Side-chain changes in a minibinder against a Bacteroidota phosphoribosyltransferase domain-containing protein

The target is a phosphoribosyltransferase domain-containing protein from Bacteroidota, possibly a single domain of it.

Target sequence: MNILSKFEYLLNLFYPKICMSCSQALNSQEETICIKCLLRLPKTGFHFHEDNPISRVFWGRIDIAAATSFLFFSKQGRVQSLMHNLKYRGQKEVGIYLGKLFGNDLKESPLFQNIDLIIPIPLHPKKLATRGFNQSMMIAKGLSESMELPINEYLQRSIHTSTQTKKSRYDRWKNVKDIFEISESDSLKNKNILLVDDVLTTGATLEAGAGKLLEVEGTKVYIATLAYANI

Starting binder sequence: DEFALIKTQIGMIFARIFIKLYSILLSKYLKLQAEKGTDDDDINEKIEMNGFNVSWHQKLLKVMKQQEKELIEAMQ

The two are predicted to dock like this:
Amino acid sequence: MNILSKFEYLLNLFYPKICMSCSQALNSQEETICIKCLLRLPKTGFHFHEDNPISRVFWGRIDIAAATSFLFFSKQGRVQSLMHNLKYRGQKEVGIYLGKLFGNDLKESPLFQNIDLIIPIPLHPKKLATRGFNQSMMIAKGLSESMELPINEYLQRSIHTSTQTKKSRYDRWKNVKDIFEISESDSLKNKNILLVDDVLTTGATLEAGAGKLLEVEGTKVYIATLAYANI
Amino acid sequence: DEFALIKTQIGMIFARIFIKLYSILLSKYLKLQAEKGTDDDDINEKIEMNGFNVSWHQKLLKVMKQQEKELIEAMQ
Repeated sequence: MNILSKFEYLLNLFYPKICMSCSQALNSQEETICIKCLLRLPKTGFHFHEDNPISRVFWGRIDIAAATSFLFFSKQGRVQSLMHNLKYRGQKEVGIYLGKLFGNDLKESPLFQNIDLIIPIPLHPKKLATRGFNQSMMIAKGLSESMELPINEYLQRSIHTSTQTKKSRYDRWKNVKDIFEISESDSLKNKNILLVDDVLTTGATLEAGAGKLLEVEGTKVYIATLAYANI
Repeated sequence: DEFALIKTQIGMIFARIFIKLYSILLSKYLKLQAEKGTDDDDINEKIEMNGFNVSWHQKLLKVMKQQEKELIEAMQ
């Protein structure tokens, strides 16, 4: 826990409210993001198309039902500031707010009409210690509100592998998806699952999580990330 | 009013303190990165976090400087 962040939280009373994207002062009718930045959000529109840059990340790697990202990410852009405020300033409302907007878009697409539940990717323990909360959970809360879908935390990081010192080197070489486990696999049978993460880069984490969920009989996995970093 | 001006001036003092503190932390982690290499994800995360916090407080200070100016002008 960062002592500086605790102290800043107590002193927030003396700070003006500023836009989490452009840092300009917010007026009385604005929260989280100013109207200018809201209207200029770089939406991808990928949720309307089965074949899009996001789904192509997973071609040949894992069989997913549909994939999308809400926003284009660019370095030093509006979305970078939003993501950094969410990650490093404890601005959970950024994740919830953007998740609500994202869910409203997904409701308009026939590709995402049959989802039963939302599962956020669990945050790596080192990042959880630094950030204090899971960004994907905040996004999932926003999605859950607008899409009226339950959130389940059945996908969890496996903790038993780090405590067994006699494990063979071959366990390290098998598959990175073994870093995840499912706590109630029978309850996921035949479910259409929206798997949520904050930023898509290589897709490795989402592939590992989706691969684990697809081991359950009858599941379909849909992928949604808040931002897409086109490298 | 006078209360709003004082509140803004207190906020500016704190923003300057936090710019300094986060700059010190950023320098610490940049030194550690130089000693341990760029492959340590934990060190890289802290560099990114502290760098963003320096920049964020600088932007916040700029907003408060403008608000201070406007408040002083409104009181004359």

All structures and binding effects described here are computed estimates, and experiments would be needed to confirm them.

The first trial changes L to G at position 21 and F to M at position 52 of the starting design, which serves as the template. L21, in the binder's first helix, packs against target L4, while F52, in the second, lies against target H84, N85, Y88 and R89. Predicted affinity is severely compromised, and no reliable bound structure emerges. Glycine may loosen the helix and methionine may fill the ring's space poorly, but their effects cannot be separated.

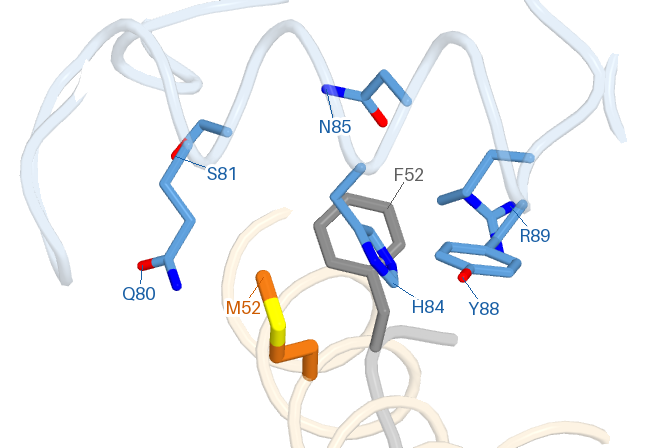
F to M at position 52 near target H84, N85, Y88 and R89, with the old side chain gray, the new one orange and target residues blue. Only one of the repeated predictions is pictured each time, with dashes for its possible hydrogen bonds; the text goes by what most predictions agree on, which may be fewer bonds.

The second trial changes L to N at position 21, the binder's contact with target L4. Engagement with the target likely remains steady, and the template is kept. Asparagine makes no lasting contact, which suggests that this hydrophobic touch contributes little.

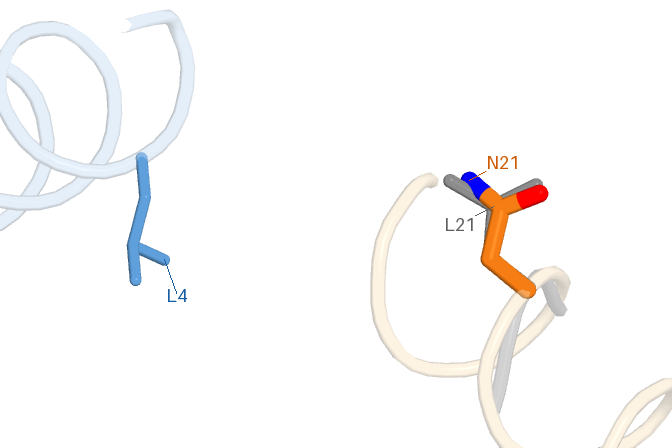
L to N at position 21, beside target L4.

The third trial combines A to R at position 15 with M to V at position 64. Binder A15, in the first helix, only grazes target Y15, whereas M64, in the second, packs against target Y15 and P16. The variant may well bind far less avidly, and the model cannot place it with confidence. Arginine could crowd a space suited to alanine, or the short, branched valine could fail to reach the target loop.

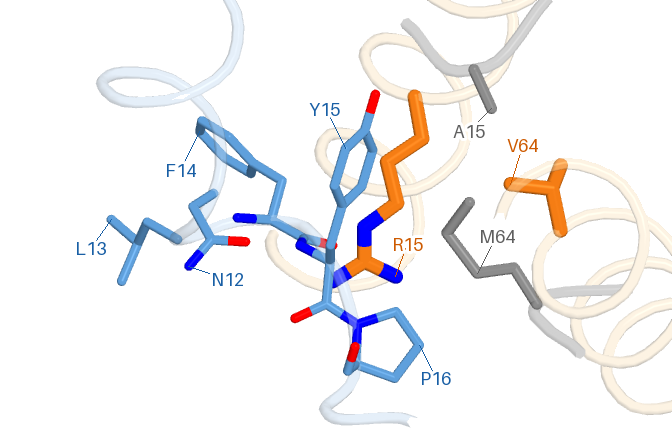
A to R at position 15 and M to V at position 64, overlaid on the earlier pose near target F14, Y15 and P16.

The fourth trial changes Y to F at position 22 and V to L at position 63. Binder Y22 packs against target L4 and E8 and hydrogen-bonds to E8, while V63 touches target I18. The variant is predicted to be a much worse binder than the template, with no dependable docking. Phenylalanine lacks the hydroxyl for that bond and leucine adds bulk beside I18, so either conservative change could be responsible.

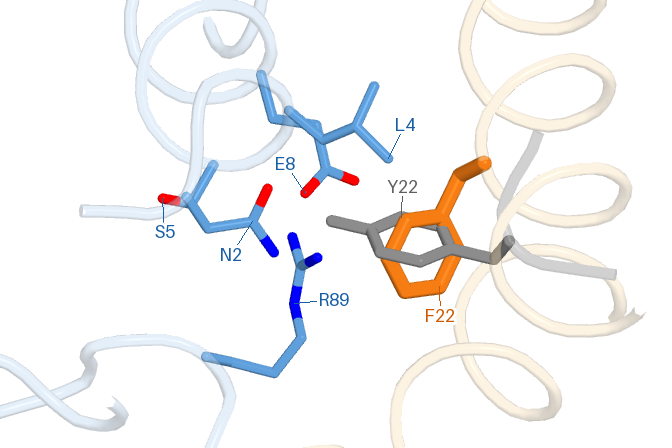
Y to F at position 22, overlaid on the earlier pose near target L4 and E8.

The fifth trial pairs E to N at position 48 with K to A at position 59, both in the second helix. Binder E48 packs against and hydrogen-bonds to target H84 and Y88, and K59 rests on target S23. The pair seems to diminish predicted affinity sharply, leaving the binding position uncertain. Both replacements are shorter and uncharged, so lost reach or altered electrostatics could matter at either site.

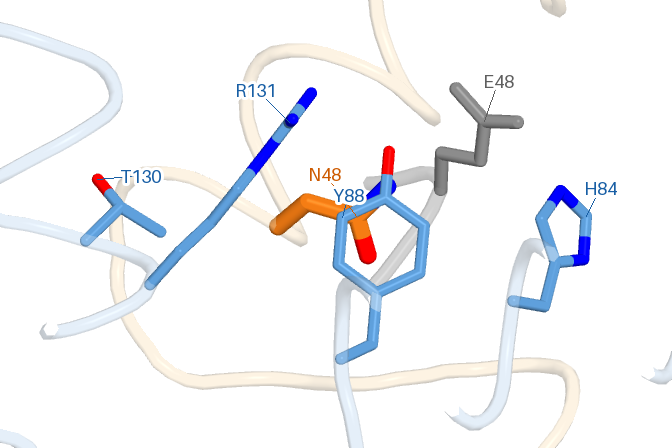
E to N at position 48, overlaid on the earlier pose near target H84 and Y88.

The sixth trial changes F to L at position 52, where the binder's ring meets target H84, N85, Y88 and R89. The computed change in binding is negligible, and the template stands. Leucine retains only H84 and Y88. The binder's first helix also rearranges its contacts: F14 trades target L11 for target F7, A15 reaches L11, and I17 reaches F7. Hydrogen bonds from binder Y22 to target E8 and from binder E45 to target Y88 disappear. The new packing may offset these losses, and an aromatic ring appears optional at position 52.

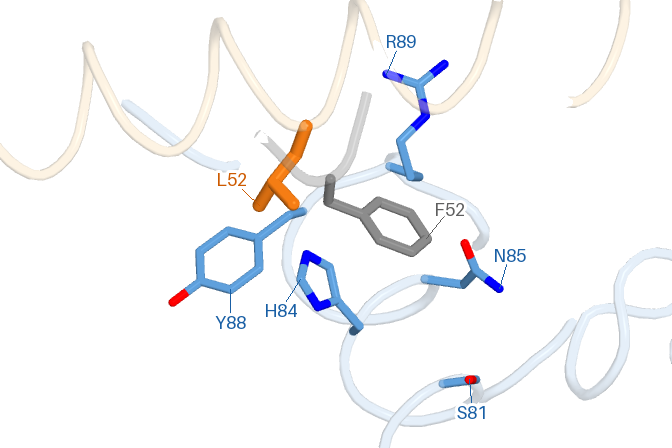
F to L at position 52, with target H84, N85, Y88 and R89.

The seventh trial changes K to M at position 7, early in the first helix, where lysine lies against target F14. Predicted affinity falls steeply, and no convincing complex forms. Methionine offers a similarly long, flexible chain, so the missing amino group probably matters, perhaps for its charge or its hydrogen bonding.

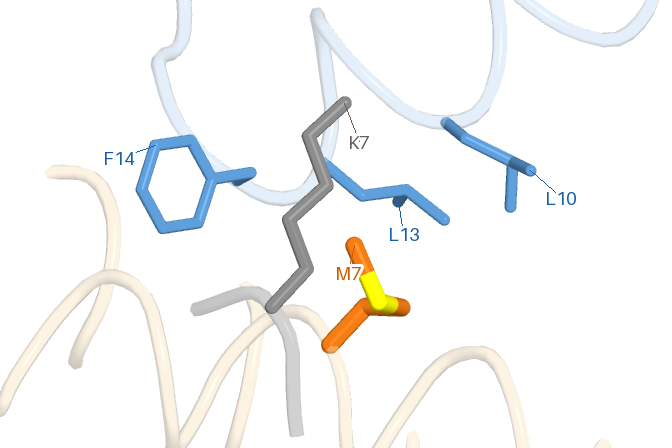
K to M at position 7, with target L10, L13 and F14.

The eighth trial changes W to S at position 56, midway along the second helix. This tryptophan packs against target Y15, I18 and R89 and hydrogen-bonds to target N85. Engagement likely fades drastically, with no trustworthy bound arrangement. Serine is presumably too small to bridge these separate stretches of the target, and would leave a gap where the indole ring provides both surface and a hydrogen-bond donor.

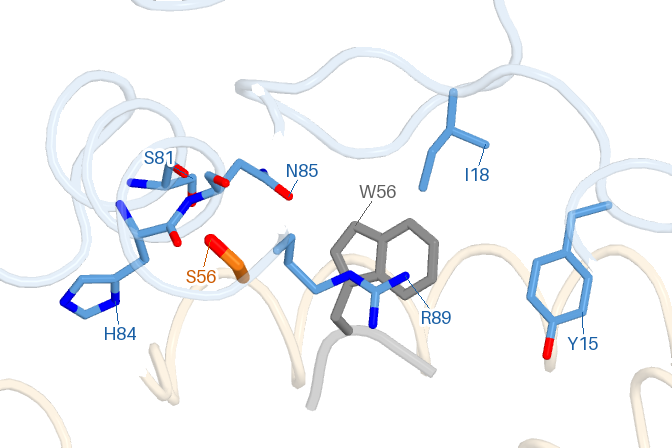
W to S at position 56, overlaid on the earlier pose near target Y15, I18, N85 and R89.

The ninth trial changes G to V at position 11 and M to D at position 64. Binder G11 lightly brushes target F14 and Y15, and M64 packs against target Y15 and P16. The binder may well hold the target far less avidly, and its placement becomes unreliable. Valine may obstruct the close approach that glycine allows, or aspartate may put a poorly solvated charge against the two rings.

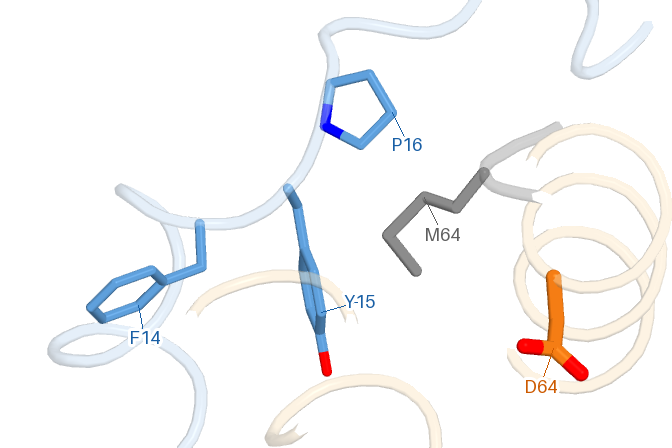
M to D at position 64, overlaid on the earlier pose near target F14, Y15 and P16.

The tenth trial changes K to L at position 59, the binder residue resting on target S23. The variant is modelled as a much poorer binder than the template and finds no well-defined position. One modest contact hardly explains so large an effect, although a long, positively charged side chain may suit this polar spot better than a hydrophobic one.

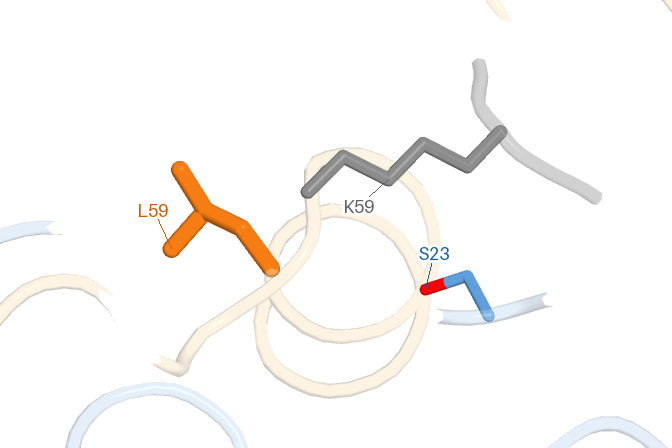
K to L at position 59, overlaid on the earlier pose beside target S23.

The eleventh trial changes D to N at position 42 and E to Q at position 45, in the second helix. Binder D42 skims target T130, while E45 packs against and hydrogen-bonds to target Y88 and forms a salt bridge with target R131. The pair seems to leave predicted affinity intact, and neither change is adopted. N42 still skims T130, Q45 only brushes target K127 and T130, and binder M49 loses its packing on T130. The salt bridge thus appears dispensable, perhaps because water competes for these charges.

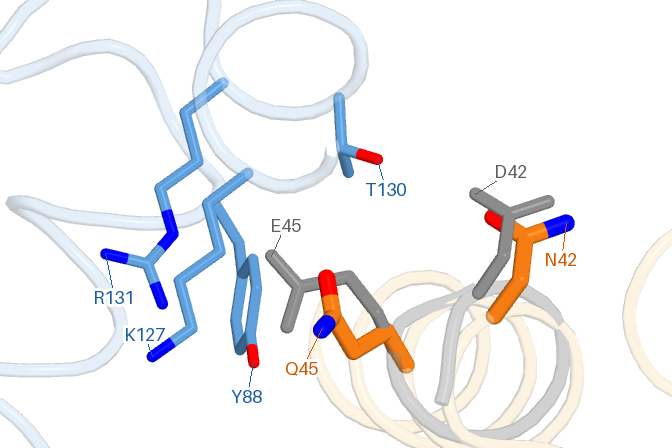
D to N at position 42 and E to Q at position 45, with target Y88, K127, T130 and R131.

The twelfth trial changes F to R at position 52, within the patch formed by target H84, N85, Y88 and R89. Computed binding shows a large decrease, and no credible complex is obtained. Since leucine is tolerated here, the likely difficulty is placing a long, positively charged side chain near target R89, where nonpolar packing is preferred.

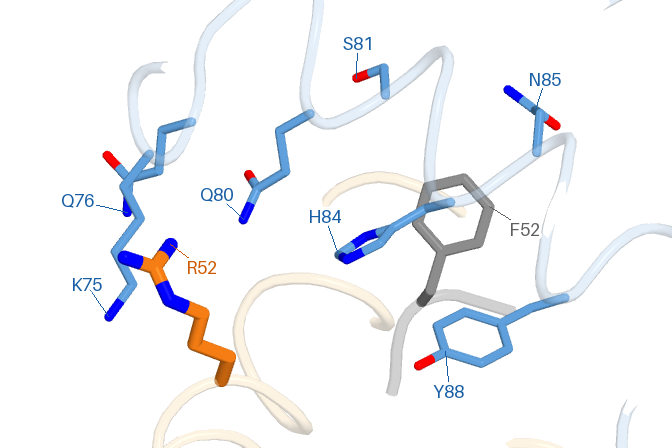
F to R at position 52, overlaid on the earlier pose near target H84, N85 and Y88.

The thirteenth trial changes L to I at position 21 and M to Q at position 64. Binder L21 touches target L4, and M64 touches target Y15 and P16. Predicted affinity improves, and the variant becomes the template with both changes. I21 lightly contacts target L4 and F7, while Q64 packs against Y15. Unlike valine or aspartate, glutamine keeps roughly methionine's reach, and its neutral amide may suit a partly exposed site. The contacts do not explain the gain, however, and neither change can be credited alone.

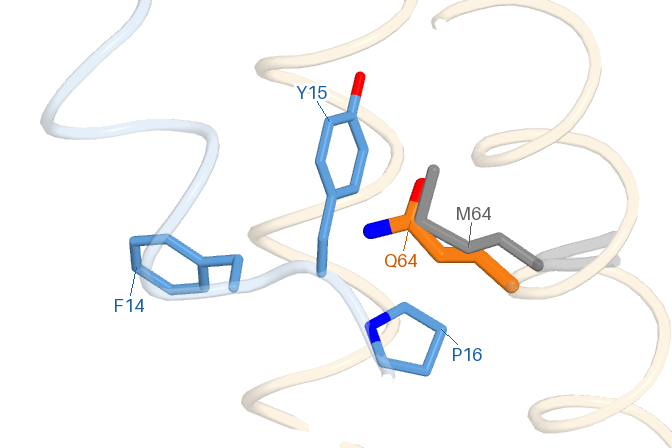
M to Q at position 64, with target F14, Y15 and P16.

The fourteenth trial changes K to E at position 59 and Q to Y at position 67. These binder residues lie against target S23 and P16, respectively. Engagement likely weakens greatly relative to the new template, and the docking is uncertain. Every variant lacking K59 has fared badly, which makes the charge reversal a plausible cause, although the bulky tyrosine could also contribute.

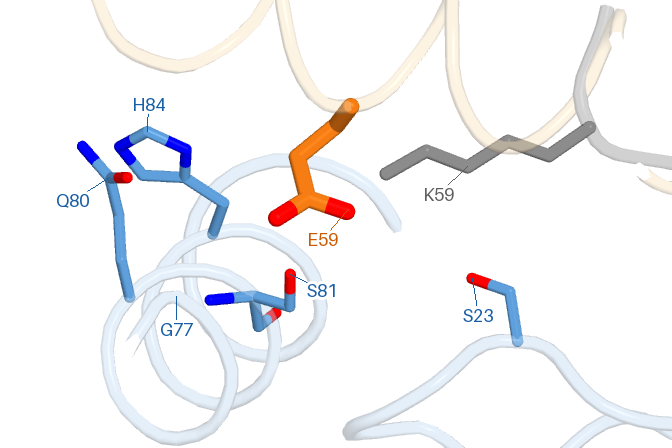
K to E at position 59, overlaid on the earlier pose near target S23, Q80 and S81.

The fifteenth trial changes K to Y at position 7, the binder's lysine alongside target F14. This variant may well bind much less avidly, and the model settles on no firm placement. Tyrosine could in principle stack on F14, but like methionine it lacks the charged tip, supporting the inference that this site needs more than packing.

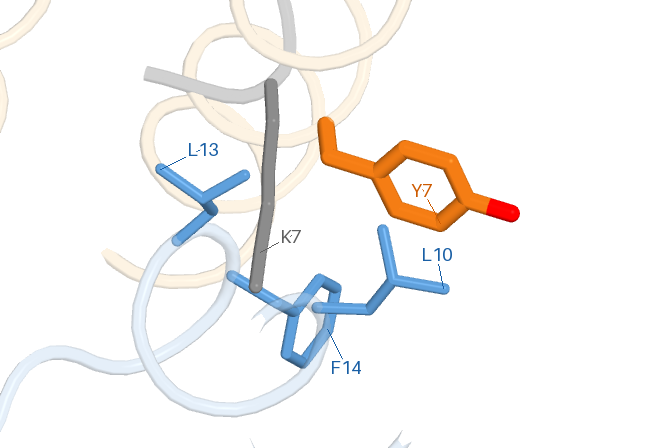
K to Y at position 7, with target L10, L13 and F14.

The sixteenth trial changes L to F at position 60, where the second helix nestles against target Y15, P16 and I18. The variant is expected to be a far weaker binder than the template, and it yields no reliable complex. The larger, rigid ring probably overfills a hollow in the loop that leucine fits closely.

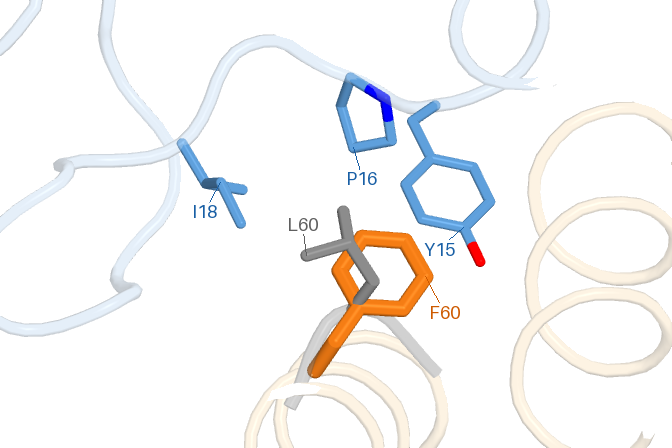
L to F at position 60, with target Y15, P16 and I18.

The seventeenth trial changes N to Y at position 50, a second-helix residue with no persistent target contact. The change seems to enhance predicted affinity and is carried into the template. Tyrosine makes no lasting target contact either, so the interface offers no direct explanation. It may steady the binder's own fold, since asparagine is a comparatively poor helix former.

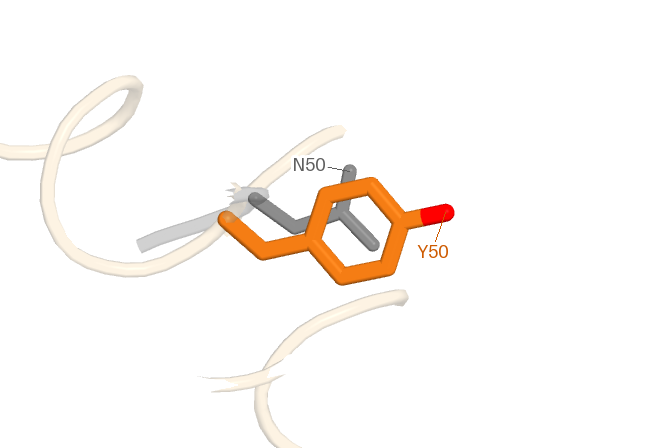
N to Y at position 50, with no target residue close enough to be drawn.

The eighteenth trial changes F to H at position 14 of the binder's first helix, which in the current template packs against target L11. Computed binding decreases, and the template is retained. Histidine touches target L11, F14 and Y15, and binder N53 gains a hydrogen bond to the backbone of target Y88, but binder K7 loses one to the backbone of target L13. That loss, or the cost of placing a polar ring on a hydrophobic surface, may outweigh the added contacts.

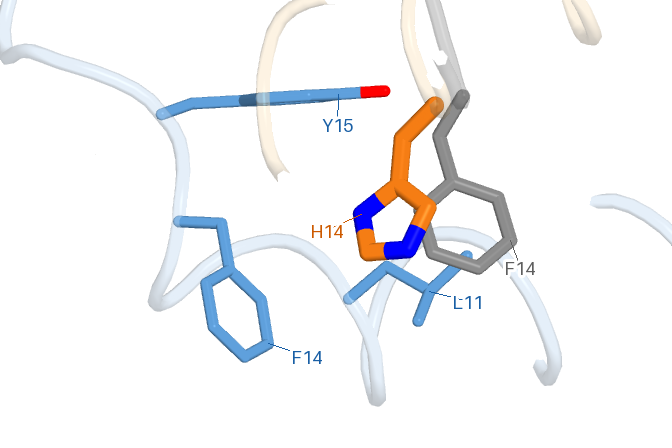
F to H at binder position 14, with target L11, F14 and Y15.

The best design is therefore the template from the seventeenth trial, which is predicted to bind far better than the start and has a confidently modelled interface. It carries L to I at position 21, N to Y at position 50 and M to Q at position 64.

Final binder sequence: DEFALIKTQIGMIFARIFIKIYSILLSKYLKLQAEKGTDDDDINEKIEMYGFNVSWHQKLLKVQKQQEKELIEAMQ

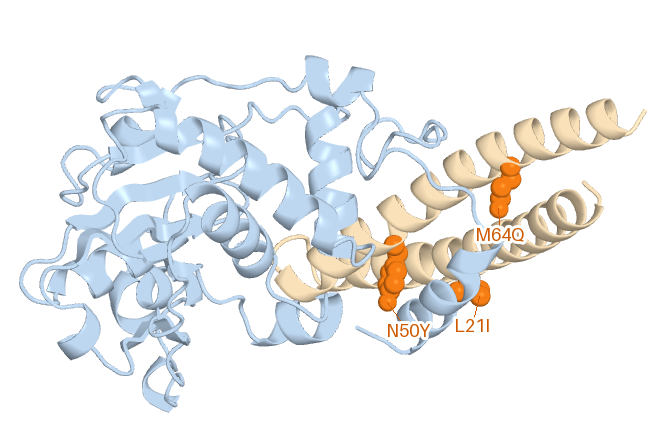
The final complex, with the target pale blue, the binder pale orange and the side chains that differ from the start as orange spheres.

The predictions favor a first helix that covers target L4, F7, L11 and F14 with hydrophobic side chains, including binder I10, F14 and F18, while Y22 and binder H57 hydrogen-bond to target E8. On the second helix they favor tryptophan at 56, bridging target Y15, I18, N85 and R89, and leucine at 60 against the target's Y15 and P16. Position 52 suits phenylalanine or leucine against target H84 and Y88. Lysine is preferred at 7, where it reaches the target L13 backbone, and at 59, beside target S23. Isoleucine at 21 with glutamine at 64 is favored as a pair, as is tyrosine at 50 away from the interface, whereas the acidic charges at 42 and 45 appear optional. The predictions argue against replacing either lysine, shrinking W56, enlarging L60, or putting arginine at 52 or histidine at 14.